# Recognizing the acidic surface of NodF

A surface crowded with carboxylates is a difficult one to bind. Each charged group buried by a partner loses water and needs compensation, while the nonpolar side chains between them call for a close fit. The acyl carrier protein NodF from *Hoeflea marina* posed this problem to an antibody Fv. All structures here were computed, and changes in binding reflect a prediction model's assessment of each interface, not measurements.

Target sequence: MRNQEIFETTRRIIAERAELDPASITHDTALADLDIHSLDLTEIIFDIEESFNIEVELDTVAAWEKLKTVDNIVALVAVLTGKDA

Starting Fv: VH: EVQLVQSGAEVKKPGESLKISCKGSGYSFTESRIGWVRQMPGEGLEWLGIINLDTSFTKYSPSFQGQVTISVDKSINTAYLHWSSLKASDTAMYFCARVPRSPTRRRTVGLVLDPWGQGTLVTVSS VL: EIQMTQSPSTLSASVGDRVTITCRASQSVFEILAWYQQKPGKAPKLLIYKASSLHSGVPSRFSASGSGTEFTLTISGLQPDDFATYYCQQLLSSPGAFGQGTKVEIK

The two are predicted to dock like this:
């Protein structure tokens, strides 16, 4: 249930950035397939942090390289919001 | 024309509180972010943190987390940097800057700082 | 956290020279890097965003390149107005770190 809410918010943020219909975005959609560059991802992550009132620590290359699909972002947010519960 | 005007220079003693301001004009303040940057005497630039003026969402540099508070009064388009207890090591020039918000990738410039306020010199000495 | 190192720390050059300033990141920041110019007693000004994009109003003698971990700012045909300190900033992790600065002195 929480993951569905996180997914819906995440795809809305991504769709707005990419100028796409949110319905075209699925859990397994690759960010590269949406032509989302690293700069776009930085803004997307900031918008996600604001939407969920969390801090996403992406201060290592390994952390950034894990964000390949929409579901990777959803999973990250789920972990971070679960820590506040 | 976008402008950021900061409050005037401050001379304080260790242990005193201080709140300096950054007033914005010339754009939609509610769709912008304000960053704060410190420059100690004769030294380089240090990023302190950022605030979204619409939502008050704030993110701090790890080095400054808990050291200072960033806040906003959106009714007067003003961001603040606040110390509850100043230290001599807080002596520095403090700049605010607008962090443009780009809703789509077509105009994405990133979390750059443009324009900057004129700076507020804070001197903390006994 | 991502460390930004500029080189050189100071350089002296004559009007008309080509000067190059290097900024290195401790890990990849992709192309998420900006350059700023600061004159004594003044606030910095944005020169370059997205590693190589010239900000509006910046003279064409300024150019920049790089991605990943190594970035350069070049001034072709140095002018007296270019006496300043230059900073790079990585913007991958928000808020991002600045390099320590490069002071350009005109002979």
């Amino acid at each position: 249930m929480r993951n569905q809410e996180i997914f819906e918010t995440t795809r809305r943020i991504i769709a707005e950035r990419a100028e796409l219909d949110p319905a075209s975005i699925t859990h397994d959609t690759a960010l590269a397939d949406l032509d989302i560059h690293s700069l776009d991802l930085t803004e997307i992550i900031f918008d996600i942090e604001e939407s969920f009132n969390i801090e996403v620590e992406l201060d290592t290359v390994a952390a950034w390289e894990k964000l390949k699909t929409v579901d990777n972002i959803v999973a990250l947010v789920a972990v971070l919001t679960g820590k506040d519960a | 024309e976008v402008q950021l005007v900061q409050s005037g220079a401050e001379v304080k003693k260790p242990g005193e509180s201080l709140k300096i301001s950054c007033k914005g004009s010339g754009y939609s303040f509610t769709e912008s972010r304000i960053g704060w940057v410190r420059q100690m005497p004769g030294e380089g630039l240090e990023w302190l943190g950022i605030i979204n003026l619409d939502t008050s969402f704030t993110k701090y540099s790890p080095s400054f987390q808990g050291q200072v508070t960033i806040s906003v009064d959106k009714s007067i388009n003003t961001a603040y940097l606040h110390w509850s207890s100043l230290k001599a090591s807080d002596t520095a020039m403090y700049f605010c800057a607008r962090v443009p918000r780009s809703p789509t990738r077509r105009r994405t410039v990133g979390l750059v700082l443009d324009p900057w306020g004129q700076g507020t010199l804070v001197t903390v000495s006994s | 956290e991502i460390q930004m190192t500029q080189s050189p720390s100071t350089l002296s050059a004559s009007v008309g020279d080509r000067v190059t300033i290097t900024c290195r990141a401790s890990q990849s920041v992709f192309e998420i890097l900006a350059w700023y110019q600061q004159k004594p007693g003044k606030a910095p000004k944005l020169l370059i965003y997205k590693a190589s994009s010239l900000h509006s109003g910046v003279p064409s003698r300024f150019s920049a390149s790089g991605s990943g971990t190594e970035f350069t700012l070049t001034i072709s045909g140095l002018q007296p107005d270019d006496f300043a300190t230059y900073y790079c900033q990585q913007l991958l992790s928000s808020p991002g770190a600045f390099g320590q600065g490069t002071k350009v002195e005109i002979k």

Residues are numbered sequentially along each chain, not by an antibody numbering scheme.

## CDR-H2 and the neighboring charges

The first variant was heavy Thr55His + Phe57Arg. Thr55 had hydrogen-bonded to target Glu50, and Phe57 had rested against target Glu49, Glu50 and Asn53. The complex was predicted to bind less tightly than the starting design, which remained the working design. No reliable pose emerged. Added positive charge apparently could not replace the original fit, although the two mutations could not be separated.

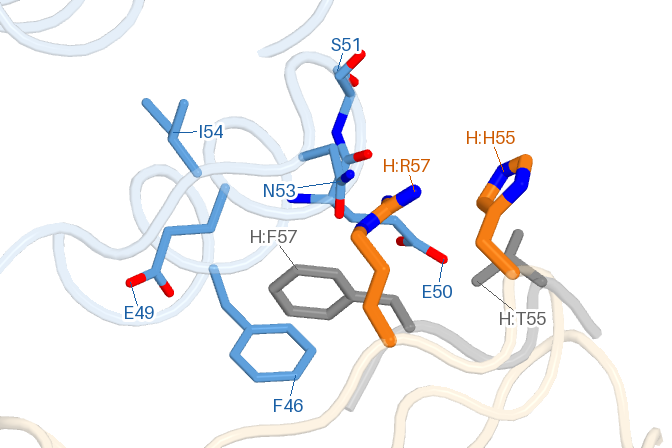
Heavy Thr55His + Phe57Arg laid onto the earlier pose near target Glu49, Glu50 and Asn53, with old side chains gray, new ones orange and target residues blue. Only one of the repeated predictions is pictured each time, with dashes for its possible hydrogen bonds; the text counts only contacts that most of the models share.

Heavy Arg101Ala + light Ser93Asp replaced a CDR-H3 arginine salt-bridged to target Asp47 and Glu50, and a CDR-L3 serine that grazed target Leu58. According to the model, the pair likely diminished binding greatly. The variant could not be placed with confidence. Removing a cation and adding an anion would both be expected to hurt on an acidic surface.

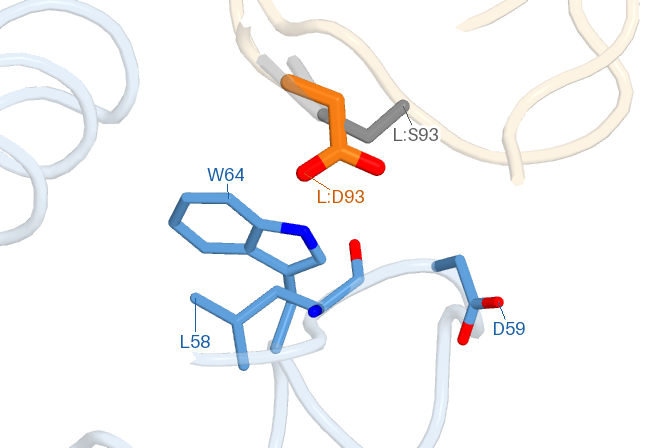
Light Ser93Asp laid onto the earlier pose near target Leu58, Asp59 and Trp64.

Heavy Thr55Asn altered the hydrogen-bonding partner of target Glu50 on its own. Predicted affinity was maintained, and the working design stayed unchanged. Asn55 only brushed Glu50. Heavy Arg101 lost its bridge to that glutamate, while heavy Arg33 gained bridges to it and to target Asp47, suggesting that the threonine's bond was dispensable.

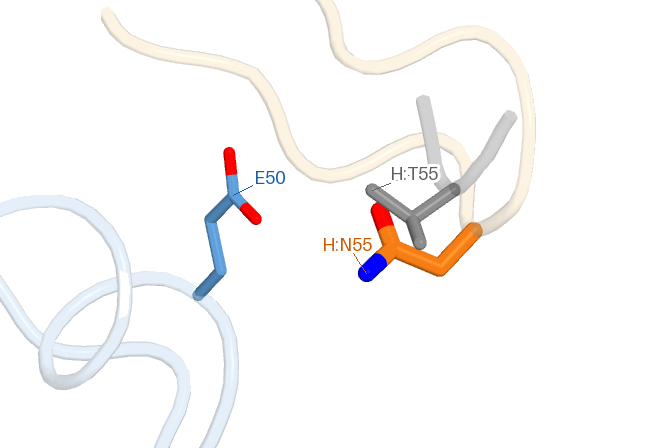
Heavy Thr55Asn beside target Glu50.

Heavy Asn52Phe + Phe57Ser exchanged an amide that hydrogen-bonded to target Glu50 and the ring that lay alongside that glutamate. Engineered into the working design, the pair greatly loosened modelled binding. No dependable pose remained, and either mutation could have been responsible.

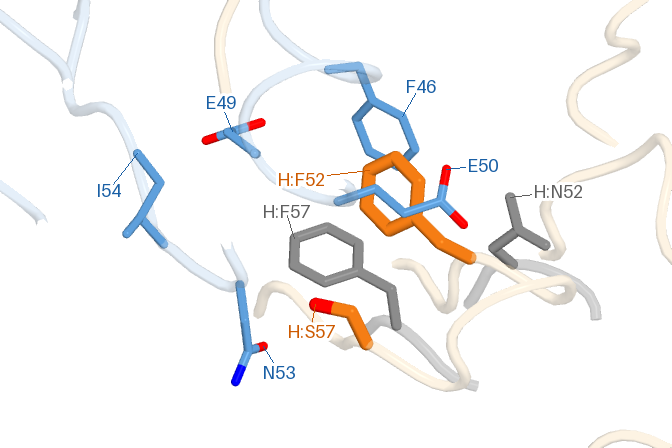
Heavy Asn52Phe + Phe57Ser laid onto the earlier pose near target Phe46, Glu49 and Glu50.

Heavy Phe57Asn changed only the ring covering target Glu49, Glu50 and Asn53. This complex was predicted to bind far less tightly than the working design. Its pose was uncertain, but the single mutation implicated the ring itself. A small amide probably could not cover the nonpolar stems of the glutamates.

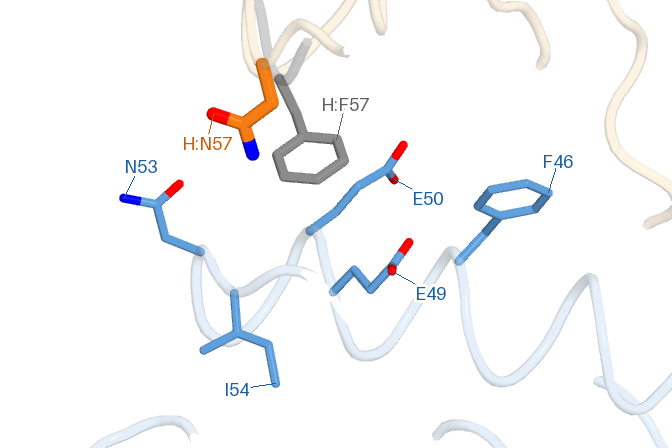
Heavy Phe57Asn near target Glu49, Glu50 and Asn53.

Heavy Phe57Leu + Pro103Ala replaced the same ring along with a CDR-H3 proline in slight contact with target Glu16 and Arg17. The model indicated that binding was likely much diminished. Again there was no trustworthy pose. Hydrophobicity alone may have been insufficient at position 57, though losing the proline's rigidity could also have contributed.

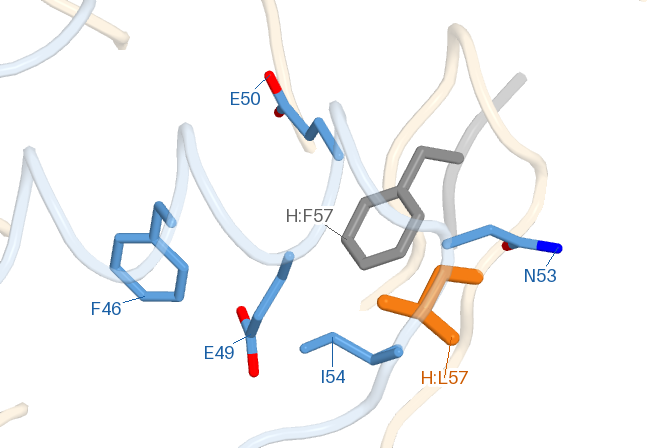
Heavy Phe57Leu near target Phe46, Glu49 and Glu50.

## CDR-H3 and the light-chain loops

Heavy Ser102Asp changed a residue whose backbone hydrogen-bonded to target Arg17. Computed affinity held about level, and the mutation was not retained. Asp102 merely skimmed Arg17, forming no salt bridge. Heavy Arg105 lost its bridge to target Asp35, and light Glu31 its hydrogen bond to target Ser38. The contacts did not explain why these losses cost so little.

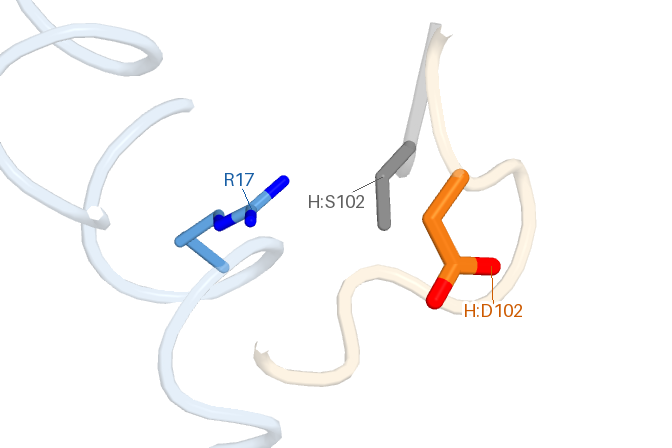
Heavy Ser102Asp beside target Arg17.

Light Ile32Val + Leu92Phe altered nonpolar contacts: Ile32 had leaned on target Ser38 and Leu39, and Leu92 on target Trp64. The pair preserved predicted binding and was set aside. Val32 kept Leu39 and Phe92 kept Trp64, although the bridge from heavy Arg101 to target Glu50 disappeared. This patch seemed to tolerate modest changes in hydrophobic size.

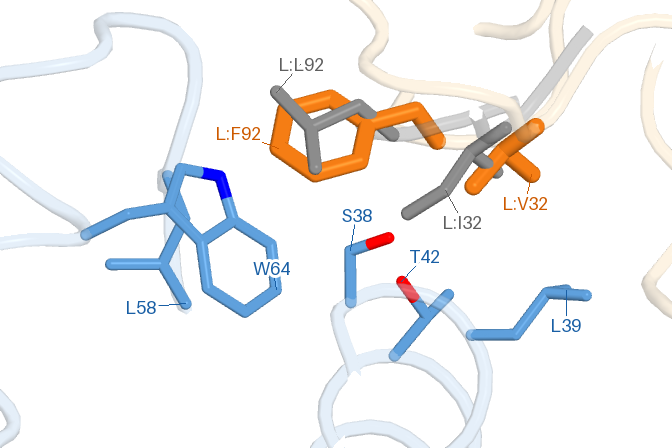
Light Ile32Val + Leu92Phe near target Ser38, Leu39 and Trp64.

In heavy Thr104Ser + Thr108Pro, the first threonine had touched target Glu19, while the second had hydrogen-bonded to target Arg17 and touched target Leu39. The complex was expected to bind about as tightly as the working design, which was kept. Ser104 added a hydrogen bond to Glu19, Pro108 made no lasting contact, and heavy Thr55 withdrew from target Glu50. Gains and losses may have cancelled.

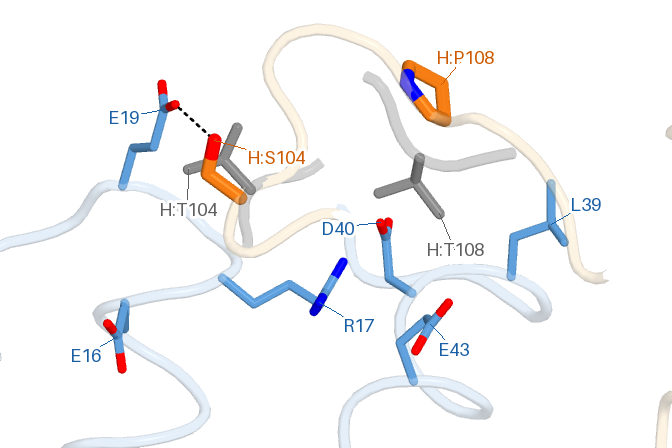
Heavy Thr104Ser + Thr108Pro near target Arg17, Glu19 and Leu39.

Light Leu91Thr replaced a leucine that scarcely reached target Thr42. By the model's estimate it likely had no effect on binding, and it was not carried forward. Thr91 was equally peripheral, which probably explained the tolerance. Heavy Arg101 again lost its bridge to target Glu50.

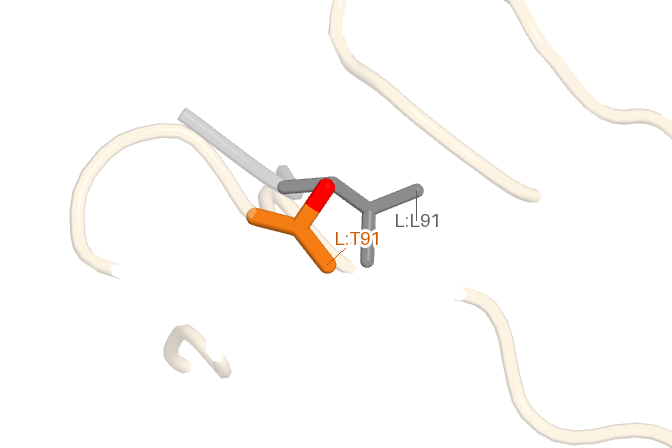
Light Leu91Thr, with no target residue close enough to be drawn.

Heavy Val109Gln changed a CDR-H3 residue with no persistent target contact. Predicted affinity improved, and this variant became the working design. Gln109 only grazed target Leu39. Elsewhere, heavy Arg33 gained salt bridges to target Asp47 and Glu50, and heavy Arg101 one to target Glu16, while heavy Thr55 left Glu50 and heavy Lys59 lost its packing against target Glu49. The benefit was probably indirect, perhaps through loop conformation. The Arg33 bridges were an incomplete explanation, since they had also appeared with Thr55Asn.

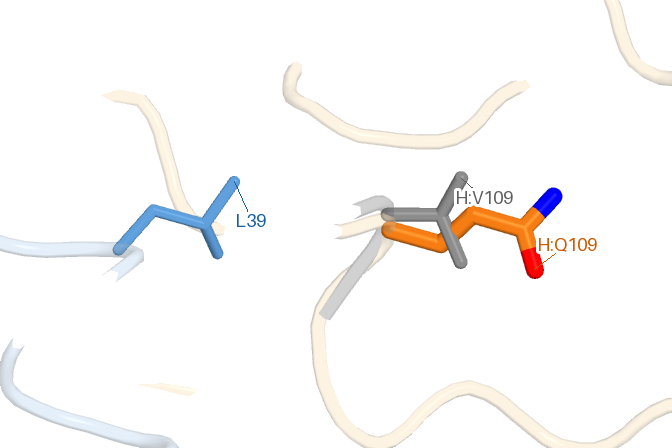
Heavy Val109Gln beside target Leu39.

Heavy Arg105Lys + light Ile32Val followed. In the new working design, Arg105 made only glancing contact with target Arg17 and Glu19, while Ile32 still lay against target Ser38 and Leu39. Together the mutations tightened modelled binding, and both were retained. Lys105 formed a backbone-to-backbone hydrogen bond with Arg17, nestled against it and target Ala18, and salt-bridged target Asp35, much as the arginine had at the start. Val32 kept the isoleucine's contacts. The backbones of heavy Ser102 and Gly110 gained hydrogen bonds to target Glu43, and heavy Thr108 gained one to target Asp40. CDR-H3 seemed better seated, but neither mutation was tested alone.

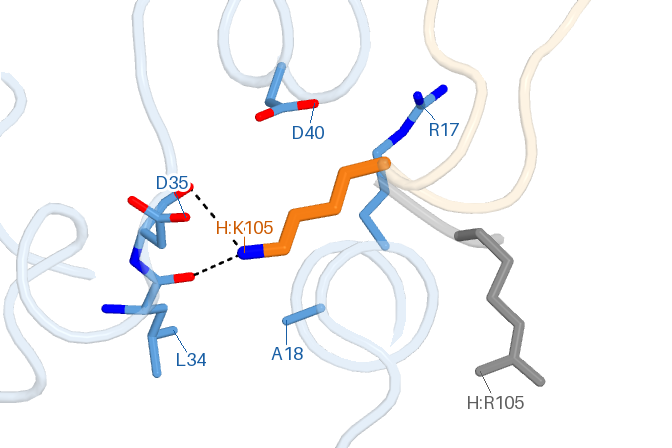
Heavy Arg105Lys near target Arg17, Ala18 and Asp35, with the old binder laid onto the new pose.

## The helix from Asp40 to Glu50

Heavy Phe57Ile replaced a ring that now touched target Phe46 as well as Glu49, Glu50 and Asn53. The complex was predicted to bind far less tightly than the working design. Ile57 reached only Glu50, and hydrogen bonds from heavy Thr108 to target Asp40 and light Glu31 to target Ser38 were lost. Consistent with every earlier substitution here, the site appeared to need a broad, flat side chain.

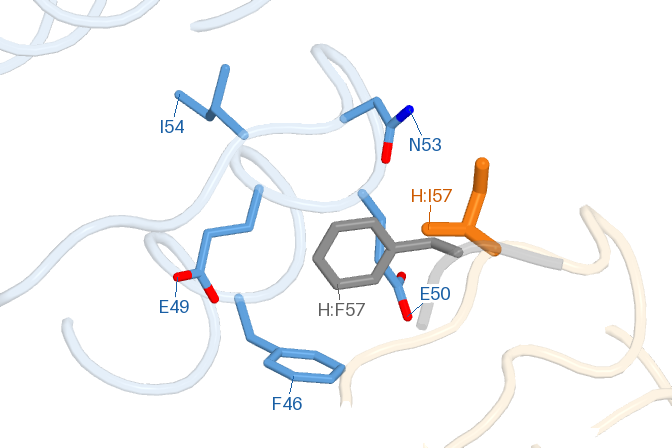
Heavy Phe57Ile near target Phe46, Glu49, Glu50 and Asn53.

Heavy Thr108Ser + light Gly96Tyr changed a threonine that touched target Leu39 and Glu43 and hydrogen-bonded to Asp40, plus a CDR-L3 glycine without stable target contact. The model suggested that the pair likely enhanced binding, and both entered the working design. Ser108 hydrogen-bonded to Glu43, while Tyr96 just reached target Phe46. Light Ser93 gained hydrogen bonds to target Trp64 and the Leu58 backbone, and heavy Lys105 settled against target Asp35. Heavy Ser102 lost its bond to Glu43, and light Ser94 its contact with Phe46. Both loops may have adjusted favorably, and the credit could not be divided.

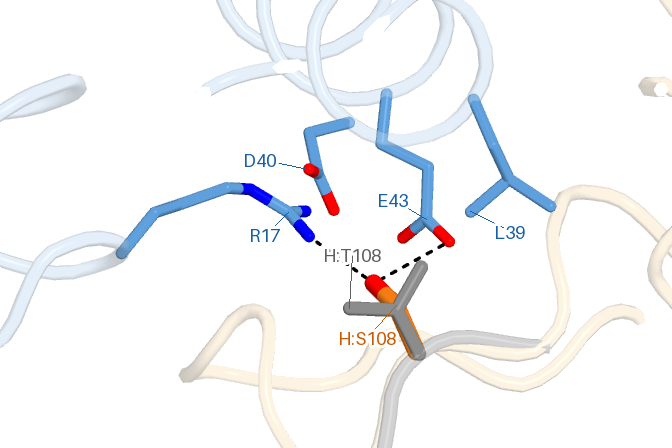
Heavy Thr108Ser near target Leu39, Asp40 and Glu43.

Heavy Asn52Tyr replaced the amide that still hydrogen-bonded to target Glu50. Computed affinity worsened sharply, and the mutation was discarded. No credible pose was found. As may have happened with phenylalanine, the ring probably crowded a space suited to a small hydrogen-bond donor.

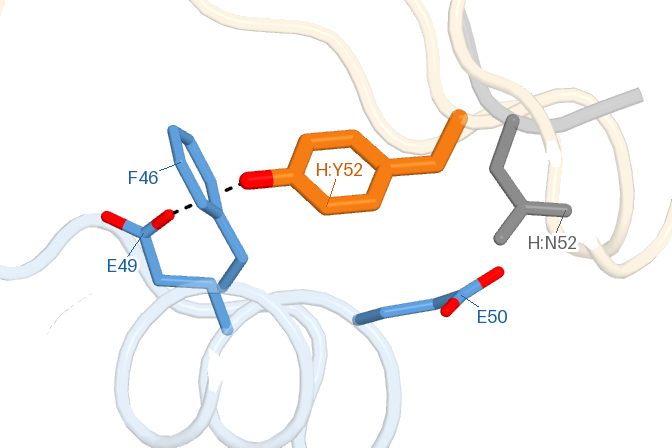
Heavy Asn52Tyr near target Phe46, Glu49 and Glu50.

## The assembled interface

The best design combined heavy Arg105Lys + Thr108Ser + Val109Gln with light Ile32Val + Gly96Tyr. It was predicted to bind far better than the starting Fv, with a confidently modelled interface.

Final Fv: VH: EVQLVQSGAEVKKPGESLKISCKGSGYSFTESRIGWVRQMPGEGLEWLGIINLDTSFTKYSPSFQGQVTISVDKSINTAYLHWSSLKASDTAMYFCARVPRSPTKRRSQGLVLDPWGQGTLVTVSS VL: EIQMTQSPSTLSASVGDRVTITCRASQSVFEVLAWYQQKPGKAPKLLIYKASSLHSGVPSRFSASGSGTEFTLTISGLQPDDFATYYCQQLLSSPYAFGQGTKVEIK

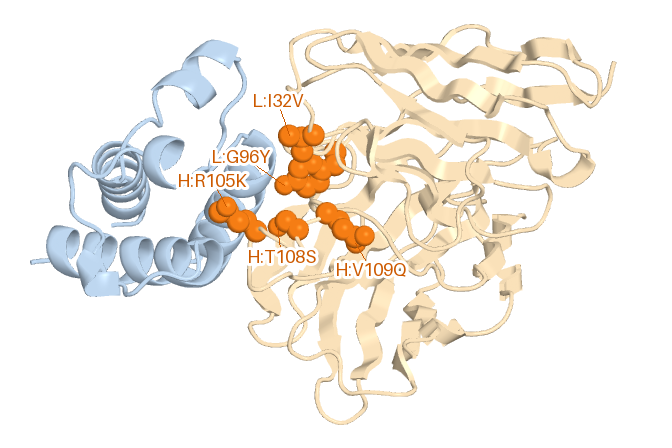
The final complex, with the target pale blue, the binder pale orange and side chains that differ from the start as orange spheres.

The predictions favored an aromatic ring at heavy 57, spread over target Phe46, Glu49, Glu50 and Asn53, and a small amide at heavy 52 bonded to Glu50. Cations met the surrounding acids: heavy Arg33 at target Asp47 and Glu50, heavy Lys59 at Glu49, heavy Arg101 at Glu16 and Asp47, heavy Lys105 at Asp35 and heavy Arg106 at Glu19. The favored CDR-H3 carried Gln109 and offered hydrogen bonds to target Arg17 and Glu43. Hydrophobic residues at light 32 and 92 covered target Leu39 and Trp64, with some latitude in size.

The models argued against nonaromatic residues at heavy 57, bulky rings at heavy 52, and removing heavy Arg101 while adding an acid at light 93.